The binder covers a surface of the Desulfobulbaceae UPF0225 protein JT06_04395 made up of several β-strands, a short helix and the neighboring loops. Aromatic and aliphatic side chains lie there among charged groups and exposed backbone. All the structures and binding effects that follow are inferred by computation, not observed in an experiment.

Target sequence: MADGRAAEPAPCPCGSGGTYTACCRPLITGEIVAGSALALMRSRYCAYCLGETDYILSTWAPATRPAAIGPEQAKVRWLGLEIHGCREGTENDDRGEVEFSATYRVDGHCFTLRETSRFIRSAGRWFYLDGTCGTTRAKPARNKPCPCGSGKKYKHCCHR

Starting binder, a 74-residue helical miniprotein: QSLADRIIDRFIERFSSEMSNPEFQFPFFKLISFLNEVVEKKGGEEFLEELLEKIDELSPEEVVEKLKEWLENQ

A model of the two together, with the target as the first chain:
């Protein structure tokens, strides 16, 4: 049987529609730098999903950077990301905003963080600055498509 | 609605706009974990009622510490 078929690549957790290896992995590994605030924001979301705390901290603007990411972050399961809009943050800008919702589960409880995040570009690199946010309780429907974008029902995907 | 859910909702009401800051977000994650443990213990619901009565007087860290202390003494 030993044929040359590769395993199907995993979809990127950021929900862009690409694969992880083509979308956020090159940014997280440092192979390329983010070309936009949105690309950085998506890569930071993936870094939270994967526990890549060094990437999260290094892409935080120094002026607002926390001292550490605590170990309880590992208890968070990120269920999905939805981009609501962007303001500036393109390759021709030095600042940008991204509004998004991120849904997550902690020990059986689900929440949605809705945030308008500010980003700055310094020396050719984008950084997360800060955000204005709100959090609400979430109850993803068991029989509806999973918020992660897999195409599966929530009860057969991230609810597990 | 369970007492744990009511405590979570009150915490969200007080700190929702600050949840993008790890200083507030990570105590919240600890709160969730400790609440789930307290609910499983004998006497936990009575403790949560007392906590809920005082919760508006407490910082996020104080709420988490009270949960931790109670669990350590069970």
């Amino acid at each position: 049987m030993a044929d040359g078929r590769a395993a199907e690549p995993a979809p990127c957790p950021c929900g862009s529609g690409g694969t992880y290896t083509a979308c956020c992995r090159p940014l997280i590994t440092g192979e390329i730098v983010a070309g936009s605030a949105l690309a950085l924001m998506r890569s930071r979301y993936c870094a939270y999903c994967l526990g890549e705390t060094d990437y999260i901290l290094s892409t935080w603007a120094p002026a607002t950077r926390p001292a550490a990411i605590g170990p309880e972050q590992a208890k968070v399961r990120w269920l999905g990301l939805e981009i609501h809009g962007c303001r500036e943050g393109t390759e021709n800008d030095d600042r940008g905003e991204v509004e998004f919702s991120a849904t997550y589960r902690v020990d059986g409880h689900c929440f949605t963080l809705r945030e308008t995040s500010r980003f700055i570009r310094s020396a050719g690199r984008w950084f997360y600055l800060d955000g204005t946010c709100g959090t609400t309780r979430a109850k993803p429907a068991r029989n509806k498509p999973c918020p992660c974008g897999s195409g599966k029902k929530y009860k057969h995907c991230c609810h597990r | 609605q369970s007492l744990a859910d009511r405590i979570i909702d009150r915490f969200i009401e007080r700190f929702s706009s600050e949840m993008s800051n790890p200083e507030f977000q990570f105590p919240f994650f600890k709160l969730i974990s400790f609440l789930n443990e307290v609910v499983e213990k004998k006497g936990g619901e009575e403790f949560l009622e007392e906590l809920l009565e005082k919760i508006d007087e407490l910082s996020p860290e104080e709420v988490v510490e009270k949960l931790k202390e109670w669990l350590e003494n069970q």

On the binder's first helix, Asp5 and Asp9 form salt bridges with target Arg137, while Ile8 and Ile12 rest against target Phe111. The following loop runs past target Cys133 and Thr135. The second helix sets Phe28, Phe29 and Ile32 against a hydrophobic patch formed by target Val76, Tyr104, Val106 and Phe111. This binder is the initial working design. Each mutant is made from the current working design and compared with it.

The first mutant combines Ser20→Asn in the loop with Asn36→Asp in the second helix. Ser20 touches target Cys133, and Asn36 hydrogen-bonds to target His109 and the backbone of Asp107. The pair is predicted to strengthen binding, and the mutant becomes the working design. Asn20 reaches target Leu113 and hydrogen-bonds to Glu115 and the backbone of Gly131. Asp36 keeps the His109 bond but brings a negative charge close to Asp107. The longer amide at position 20 is therefore the likelier source of the gain, although the changes are not tested separately.

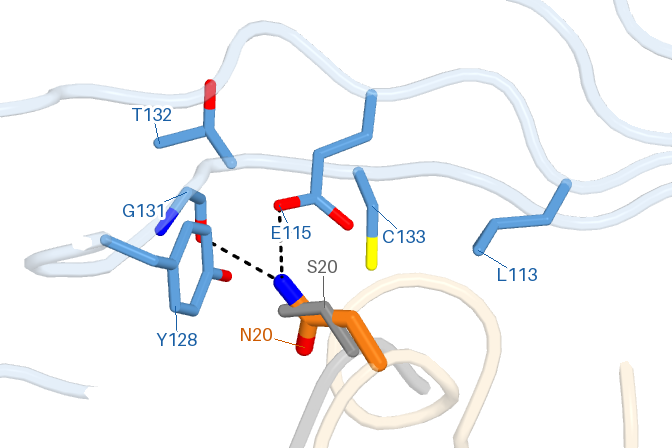
Ser20→Asn, with the old side chain in gray, the new one in orange, and target residues including Leu113, Glu115, Gly131 and Cys133 in blue. The close-ups each come from a single predicted structure, whose polar contacts are dashed; some don't hold up in repeat predictions, and the text doesn't count them.

Phe28→Trp enlarges a ring on the second helix that lies against target Phe111. By the model, this mutant is far less likely to bind, and Phe28 stays. The indole extends to target Tyr104 and Val106, while binder Ser33 loses its hydrogen bond to target Lys75. The extra bulk may disturb the seating of the helix: touching more of the target need not mean fitting it better.

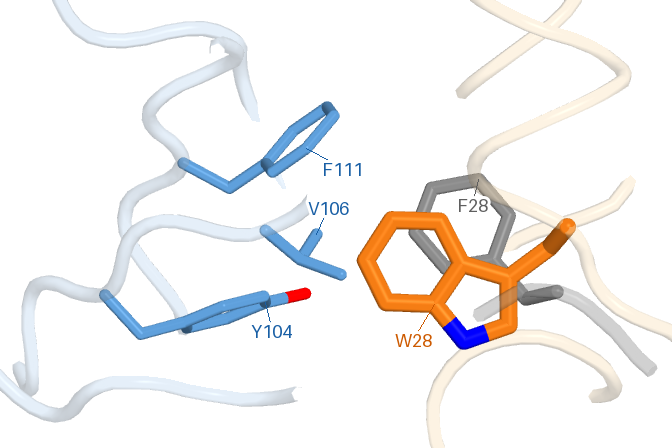
Phe28→Trp beside target Tyr104, Val106 and Phe111.

On the same helix, Phe26→Asn replaces a ring that contacts target Ile69 and Gly70. Binding is predicted to strengthen, and the change is carried forward. Asn26 lies against target Gly70 and Glu72 and hydrogen-bonds to the Glu72 backbone; elsewhere, binder Asp5 gains a hydrogen bond to target His109. Backbone groups near the start of a helix, as here in the target, often lack partners, so an amide probably suits this spot better than a nonpolar ring.

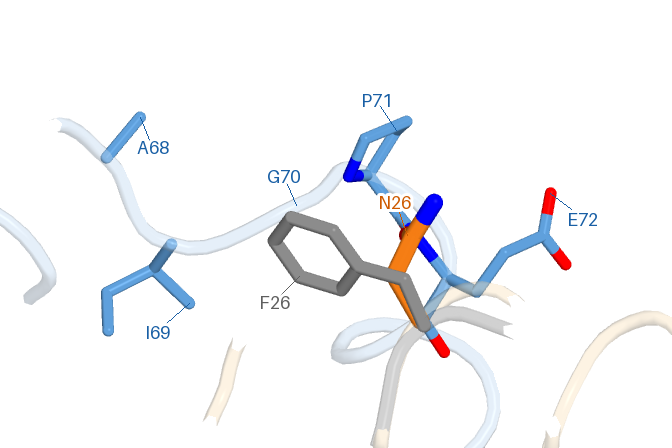
Phe26→Asn with the target segment from Ala68 to Glu72.

The next mutant carries Asp5→Ser, Pro22→Ala, Phe29→Leu and Lys30→Glu. Asp5 bonds to target His109 and Arg137; Pro22 sits against target Trp60, Pro66 and Ile69; Phe29 spans target Glu72, Gln73, Val76, Tyr104 and Val106; and Lys30 touches Glu72. Together the changes are predicted to weaken binding greatly, and none is kept. No reliable bound arrangement emerges. A lost salt bridge, smaller nonpolar side chains and a new acid near Glu72 could all contribute.

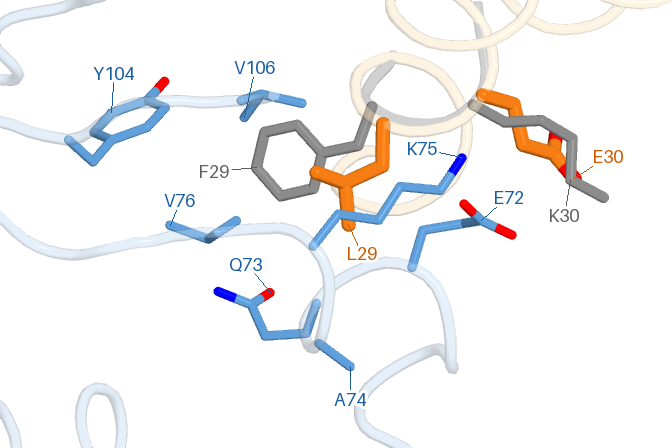
Phe29→Leu and Lys30→Glu, overlaid on the working design's pose, near target Glu72, Val76 and Tyr104.

Gln25→Phe puts a ring on the second helix where glutamine only grazes target Gln73. Predicted binding is about the same, so Gln25 remains. The ring meets target Ile69, but binder Asn26 trades its backbone hydrogen bond from target Glu72 to Ile69 and leaves Gly70, and binder Asn20 leaves target Leu113. The gains and losses appear to cancel.

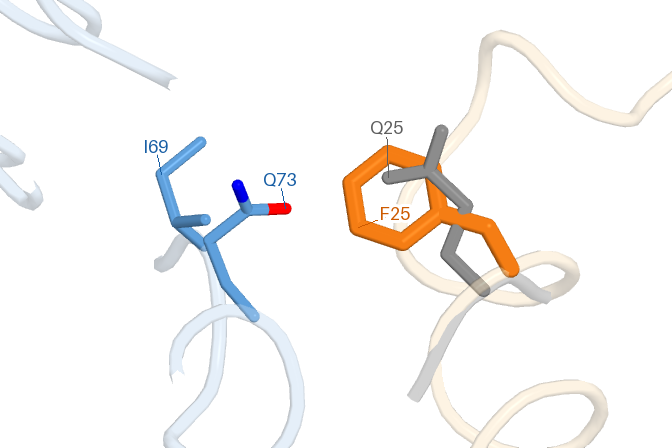
Gln25→Phe beside target Ile69 and Gln73.

Asp5→Asn, Ile12→Arg, Lys30→Arg and Ile32→Ala alter both contacting helices. Asp5 pairs with target Arg137, and Lys30 touches target Glu72. Ile12 covers target Phe111, Thr135 and Arg137, and Ile32 covers target Val106, His109 and Phe111. The model finds this mutant much less likely to bind, and it is dropped. Its position on the target is uncertain, but it plausibly suffers from less nonpolar cover over Phe111 and a more positive surface facing Arg137.

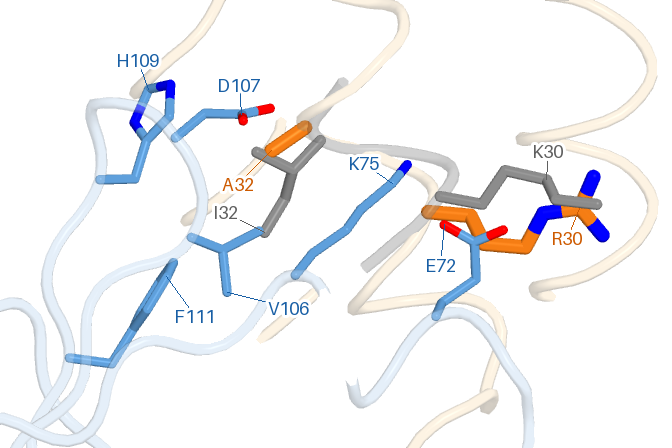
Ile32→Ala and Lys30→Arg, overlaid on the working design's pose, near target Glu72, Val106, His109 and Phe111.

Gln25→Ser, Phe29→Val, Ile32→Asn and Asp36→Ser all fall on the second helix. Phe29 and Ile32 cover the hydrophobic patch, Gln25 brushes target Gln73, and Asp36 bonds to target His109. A large weakening of binding is predicted, and the working design stands. The binder shifts, bringing Ser25 to target Tyr48 and its Glu23 into a salt bridge with target Arg44. Ser36 bonds to target Asp107, but Val29 retains only target Val76 and Tyr104, and binder Asn20 loses its bond to target Glu115. The new polar contacts apparently cannot make up for the lost packing and the loosened loop.

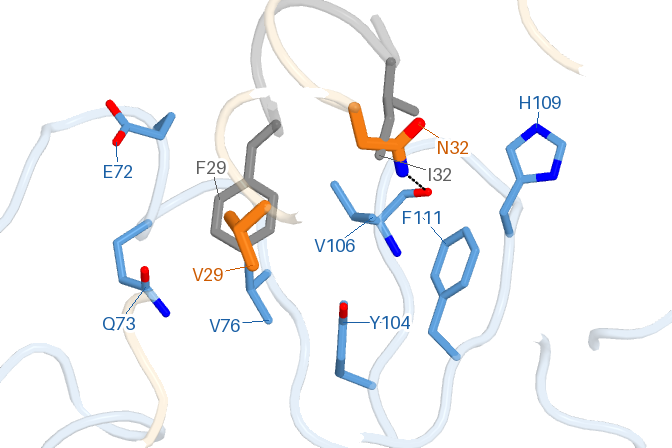
Phe29→Val and Ile32→Asn among target Val76, Tyr104, Val106 and Phe111.

Another mutant joins Ser17→Asn and Gln25→Val to Phe28→Tyr and Phe29→Tyr. Ser17 and Gln25 lightly touch target Cys133 and Gln73, respectively, while both phenylalanines lie on the hydrophobic patch. Binding becomes far less likely, by the model, and the changes are discarded. There is no dependable complex to inspect. The cost of burying tyrosine hydroxyls is one possible cause, though no single change can be blamed.

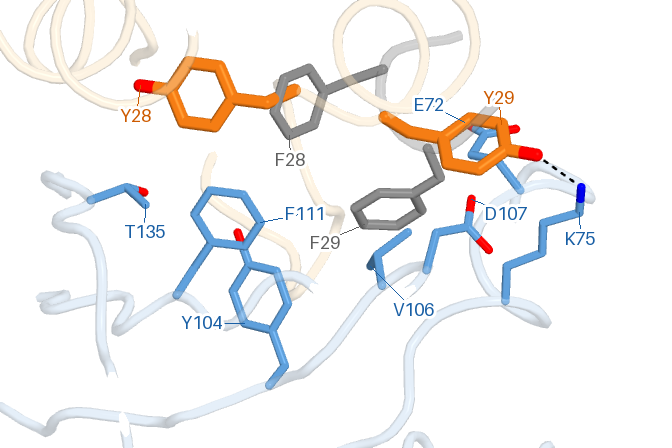
Phe29→Tyr and Phe28→Tyr with target Glu72, Tyr104, Val106 and Phe111.

Asp9→Tyr replaces a salt-bridge partner of target Arg137, and the accompanying Met19→His replaces a loop residue resting on target Thr135. The combination is predicted to weaken binding severely and is not adopted. The model cannot place this binder with confidence. Tyrosine cannot supply the charge that pairs with Arg137, and histidine may fit less well than the flexible methionine.

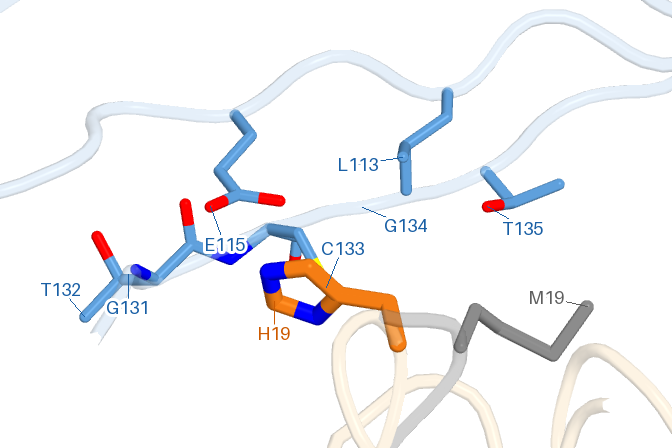
Met19→His, overlaid on the working design's pose, near target Cys133, Gly134 and Thr135.

Gln25→Thr and Phe29→Thr put the same small residue at a marginal contact with target Gln73 and at a broad contact with the hydrophobic patch. This mutant is less likely to bind, by the model, and is set aside. Thr25 hydrogen-bonds to Gln73 and Thr29 to target Glu72, but position 29 no longer reaches target Val76 or Tyr104, and binder Asn26 loses its backbone bond to Glu72. The added hydrogen bonds seem a poor exchange for the ring's nonpolar surface.

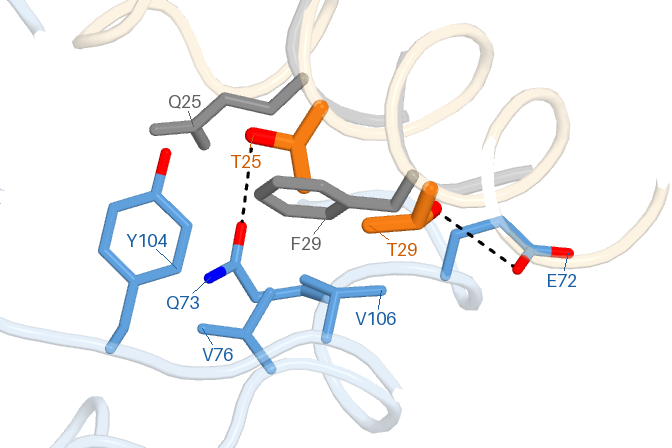
Phe29→Thr and Gln25→Thr with target Glu72, Gln73, Val76, Tyr104 and Val106.

Next come Ile8→Arg, Ser16→Tyr, Asn20→Val and Pro22→Met. Ile8 lies against target His109, Phe111 and Arg137, and Ser16 skims target Cys133 to Thr135. Asn20 bonds to target Glu115 and Gly131, and Pro22 nestles by target Trp60. Predicted binding falls sharply, so the working design is unchanged. No trustworthy pose is found, but valine has no side-chain group to continue the bonds of Asn20, and Arg8 would face a like charge in Arg137.

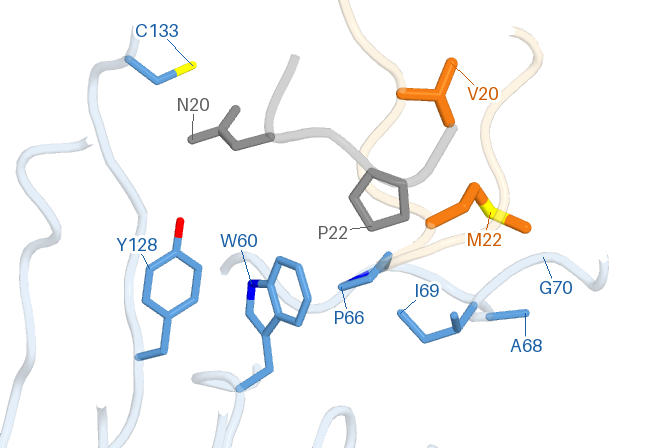
Asn20→Val and Pro22→Met, overlaid on the working design's pose, near target Trp60, Pro66, Ile69 and Cys133.

Glu49→Ser changes a residue on the binder's third helix that has no consistent contact with the target. The mutant is about as likely to bind as before, by the model, and Glu49 is retained. Serine makes no lasting contact either, which probably explains the indifference.

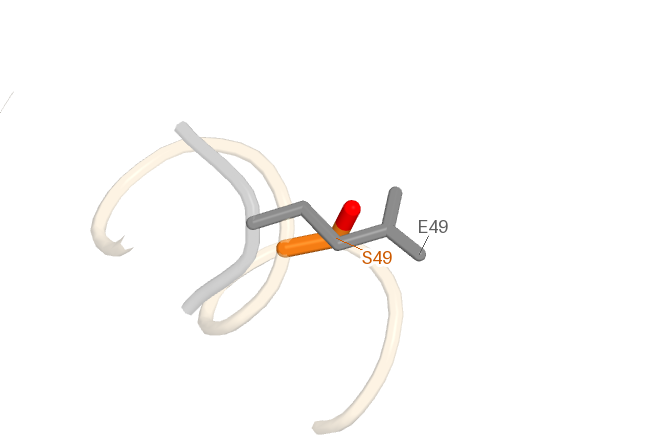
Glu49→Ser, with no target residue near enough to be drawn.

Asn20→Thr shortens the loop side chain that hydrogen-bonds to target Glu115 and the Gly131 backbone. This single change is predicted to weaken binding greatly, and Asn20 stays. Threonine still touches target Glu115 and Cys133 but makes neither bond. Polarity alone appears insufficient, as the original serine also suggests; the site seems to need the reach and geometry of the amide.

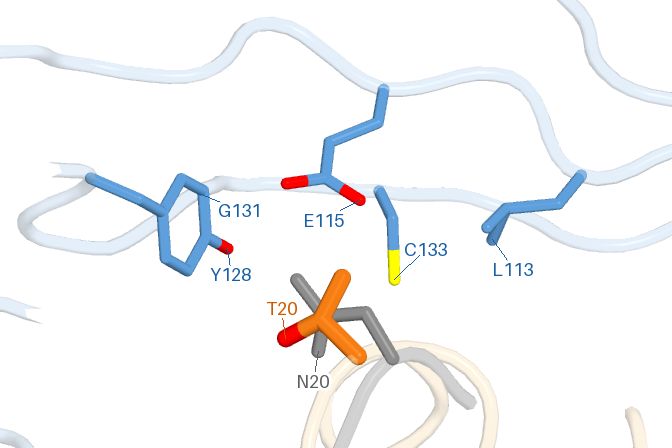
Asn20→Thr among target Leu113, Glu115, Gly131 and Cys133.

Ser16→Gly, Phe24→Val, Lys30→Ala and Ile32→Val each make a residue smaller. Ser16 skims the target strand around Gly134, Phe24 has no regular partner, Lys30 touches target Glu72, and Ile32 covers target Val106, His109 and Phe111. By the model, the mutant is more likely to bind, and all four changes enter the working design. The new residues keep essentially the same contacts. Elsewhere, binder Asn26 adds a hydrogen bond to the backbone of target Ile69, and binder Asp5 and Ser33 settle against target Arg137 and Lys75 while giving up bonds to His109 and Asp107. A subtle reseating may help, but the contacts do not clearly explain the gain.

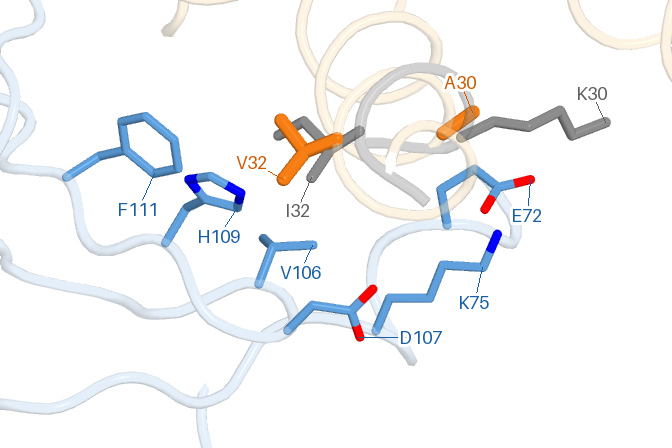
Ile32→Val and Lys30→Ala with target Glu72, Val106, His109 and Phe111.

In the loop, Ser17→Asn and Glu18→Gln alter residues that scarcely reach target Cys133. Predicted binding hardly moves, and neither change is kept. Both amides remain at the fringe of the interface, where side-chain identity probably matters little.

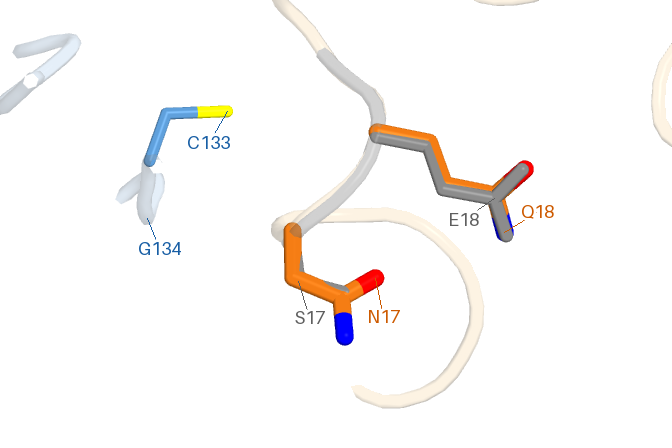
Ser17→Asn and Glu18→Gln beside target Cys133 and Gly134.

Asp9→Ser, Pro22→Lys, Phe28→Glu and Ser33→Ala replace residues that contact target Arg137, Trp60, Phe111 and Lys75, respectively. The model makes this mutant far less likely to bind, and it is rejected. It has no well-defined placement on the target. Removing polar partners while putting charges into nonpolar contacts offers several possible causes, which cannot be separated here.

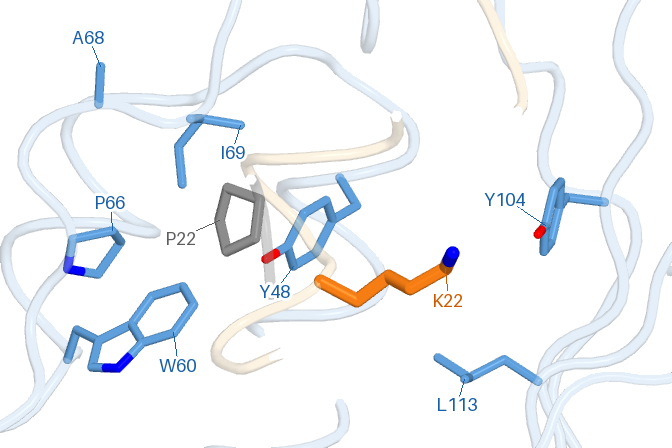
Pro22→Lys, overlaid on the working design's pose, near target Trp60, Pro66 and Ile69.

Phe29→Met substitutes a flexible chain for the ring that now touches target Glu72, Gln73, Val76 and Tyr104. Binding is predicted to stay about level, and Phe29 remains. Methionine keeps all of these partners except Tyr104. Set beside the threonine mutant, this suggests that nonpolar reach matters more here than aromaticity.

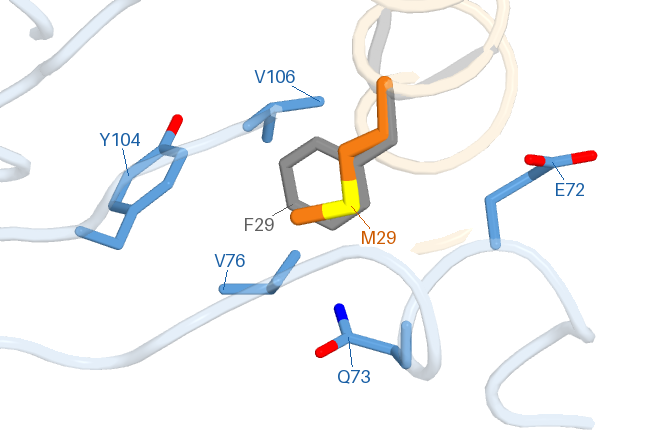
Phe29→Met among target Glu72, Gln73, Val76 and Tyr104.

Ala30→Ile adds bulk where the second helix meets target Glu72. The model shows no appreciable difference in the likelihood of binding, so alanine is kept. Isoleucine touches the same glutamate, while binder Pro22 and Asn26 lose contact with target Ile69 and Gly70, respectively. The added carbons seem to find nothing further to cover.

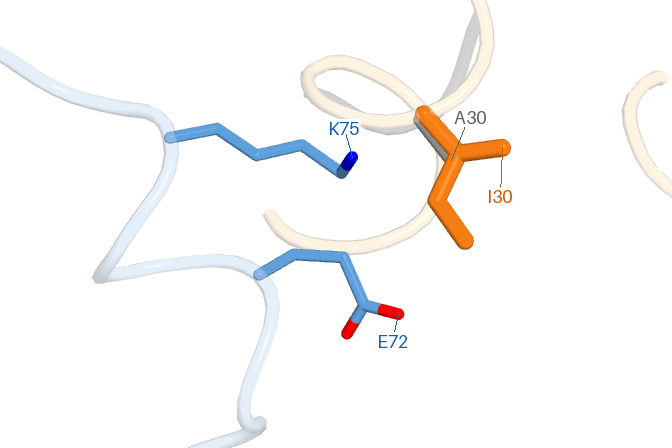
Ala30→Ile beside target Glu72 and Lys75.

Asp5→Thr, Asn20→Leu, Ala30→Lys and Ser33→Glu redistribute charge and polarity. Asp5 pairs with target Arg137, Asn20 bonds to target Glu115 and Gly131, Ala30 touches target Glu72, and Ser33 bonds to target Lys75. The set is predicted to weaken binding by a wide margin and is not carried forward. Lys30 and Glu33 form salt bridges with Glu72 and Lys75, though Glu33 also lies near the like charge of Glu72. Thr5 loses the salt bridge, and Leu20 packs broadly without hydrogen bonds. The loss at position 20 is a reasonable suspect, given the result for Asn20→Thr alone.

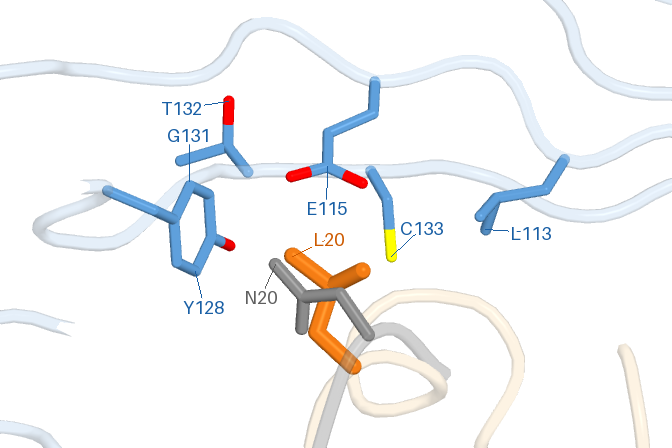
Asn20→Leu among target Leu113, Glu115, Gly131, Thr132 and Cys133.

The best design overall carries Ser16→Gly, Ser20→Asn, Phe24→Val, Phe26→Asn, Lys30→Ala, Ile32→Val and Asn36→Asp. By the model, it is far more likely to bind than the starting binder, and its interface is predicted with confidence.

Final sequence: QSLADRIIDRFIERFGSEMNNPEVQNPFFALVSFLDEVVEKKGGEEFLEELLEKIDELSPEEVVEKLKEWLENQ

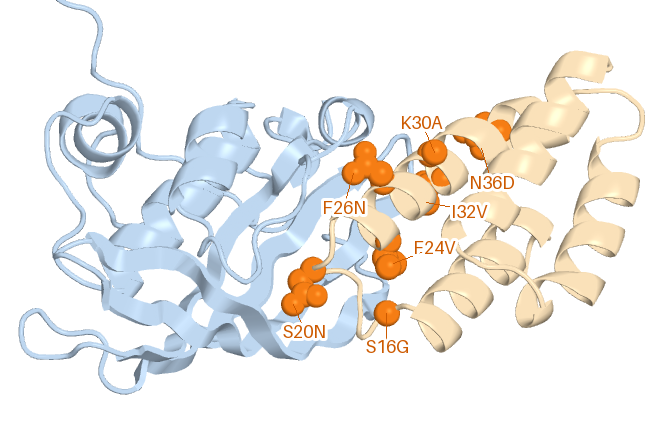
The whole final complex, with the target in pale blue, the binder in pale orange, and side chains that differ from the start as orange spheres.

Against this target, the predictions favor a nonpolar center flanked by well-placed polar groups. Binder Ile8, Ile12, Phe28 and Val32 surround target Phe111, and binder Pro22 rests by target Trp60. Position 29 takes phenylalanine or methionine against target Val76. The clearest polar preferences are asparagine at binder position 20, bonding to target Glu115 and the Gly131 backbone, and at position 26, bonding to the backbone of target Ile69 and Glu72. Acids at binder positions 5 and 9 complement target Arg137, although they are replaced only alongside other changes. Binder positions 17, 18, 25, 30 and 49 tolerate some variation.

The predictions disfavor tryptophan at position 28 and loss of the amide at position 20. With less certainty about individual causes, they also argue against short polar side chains at positions 29 and 32, charges in the nonpolar contacts, and removal of the acids that face target Arg137.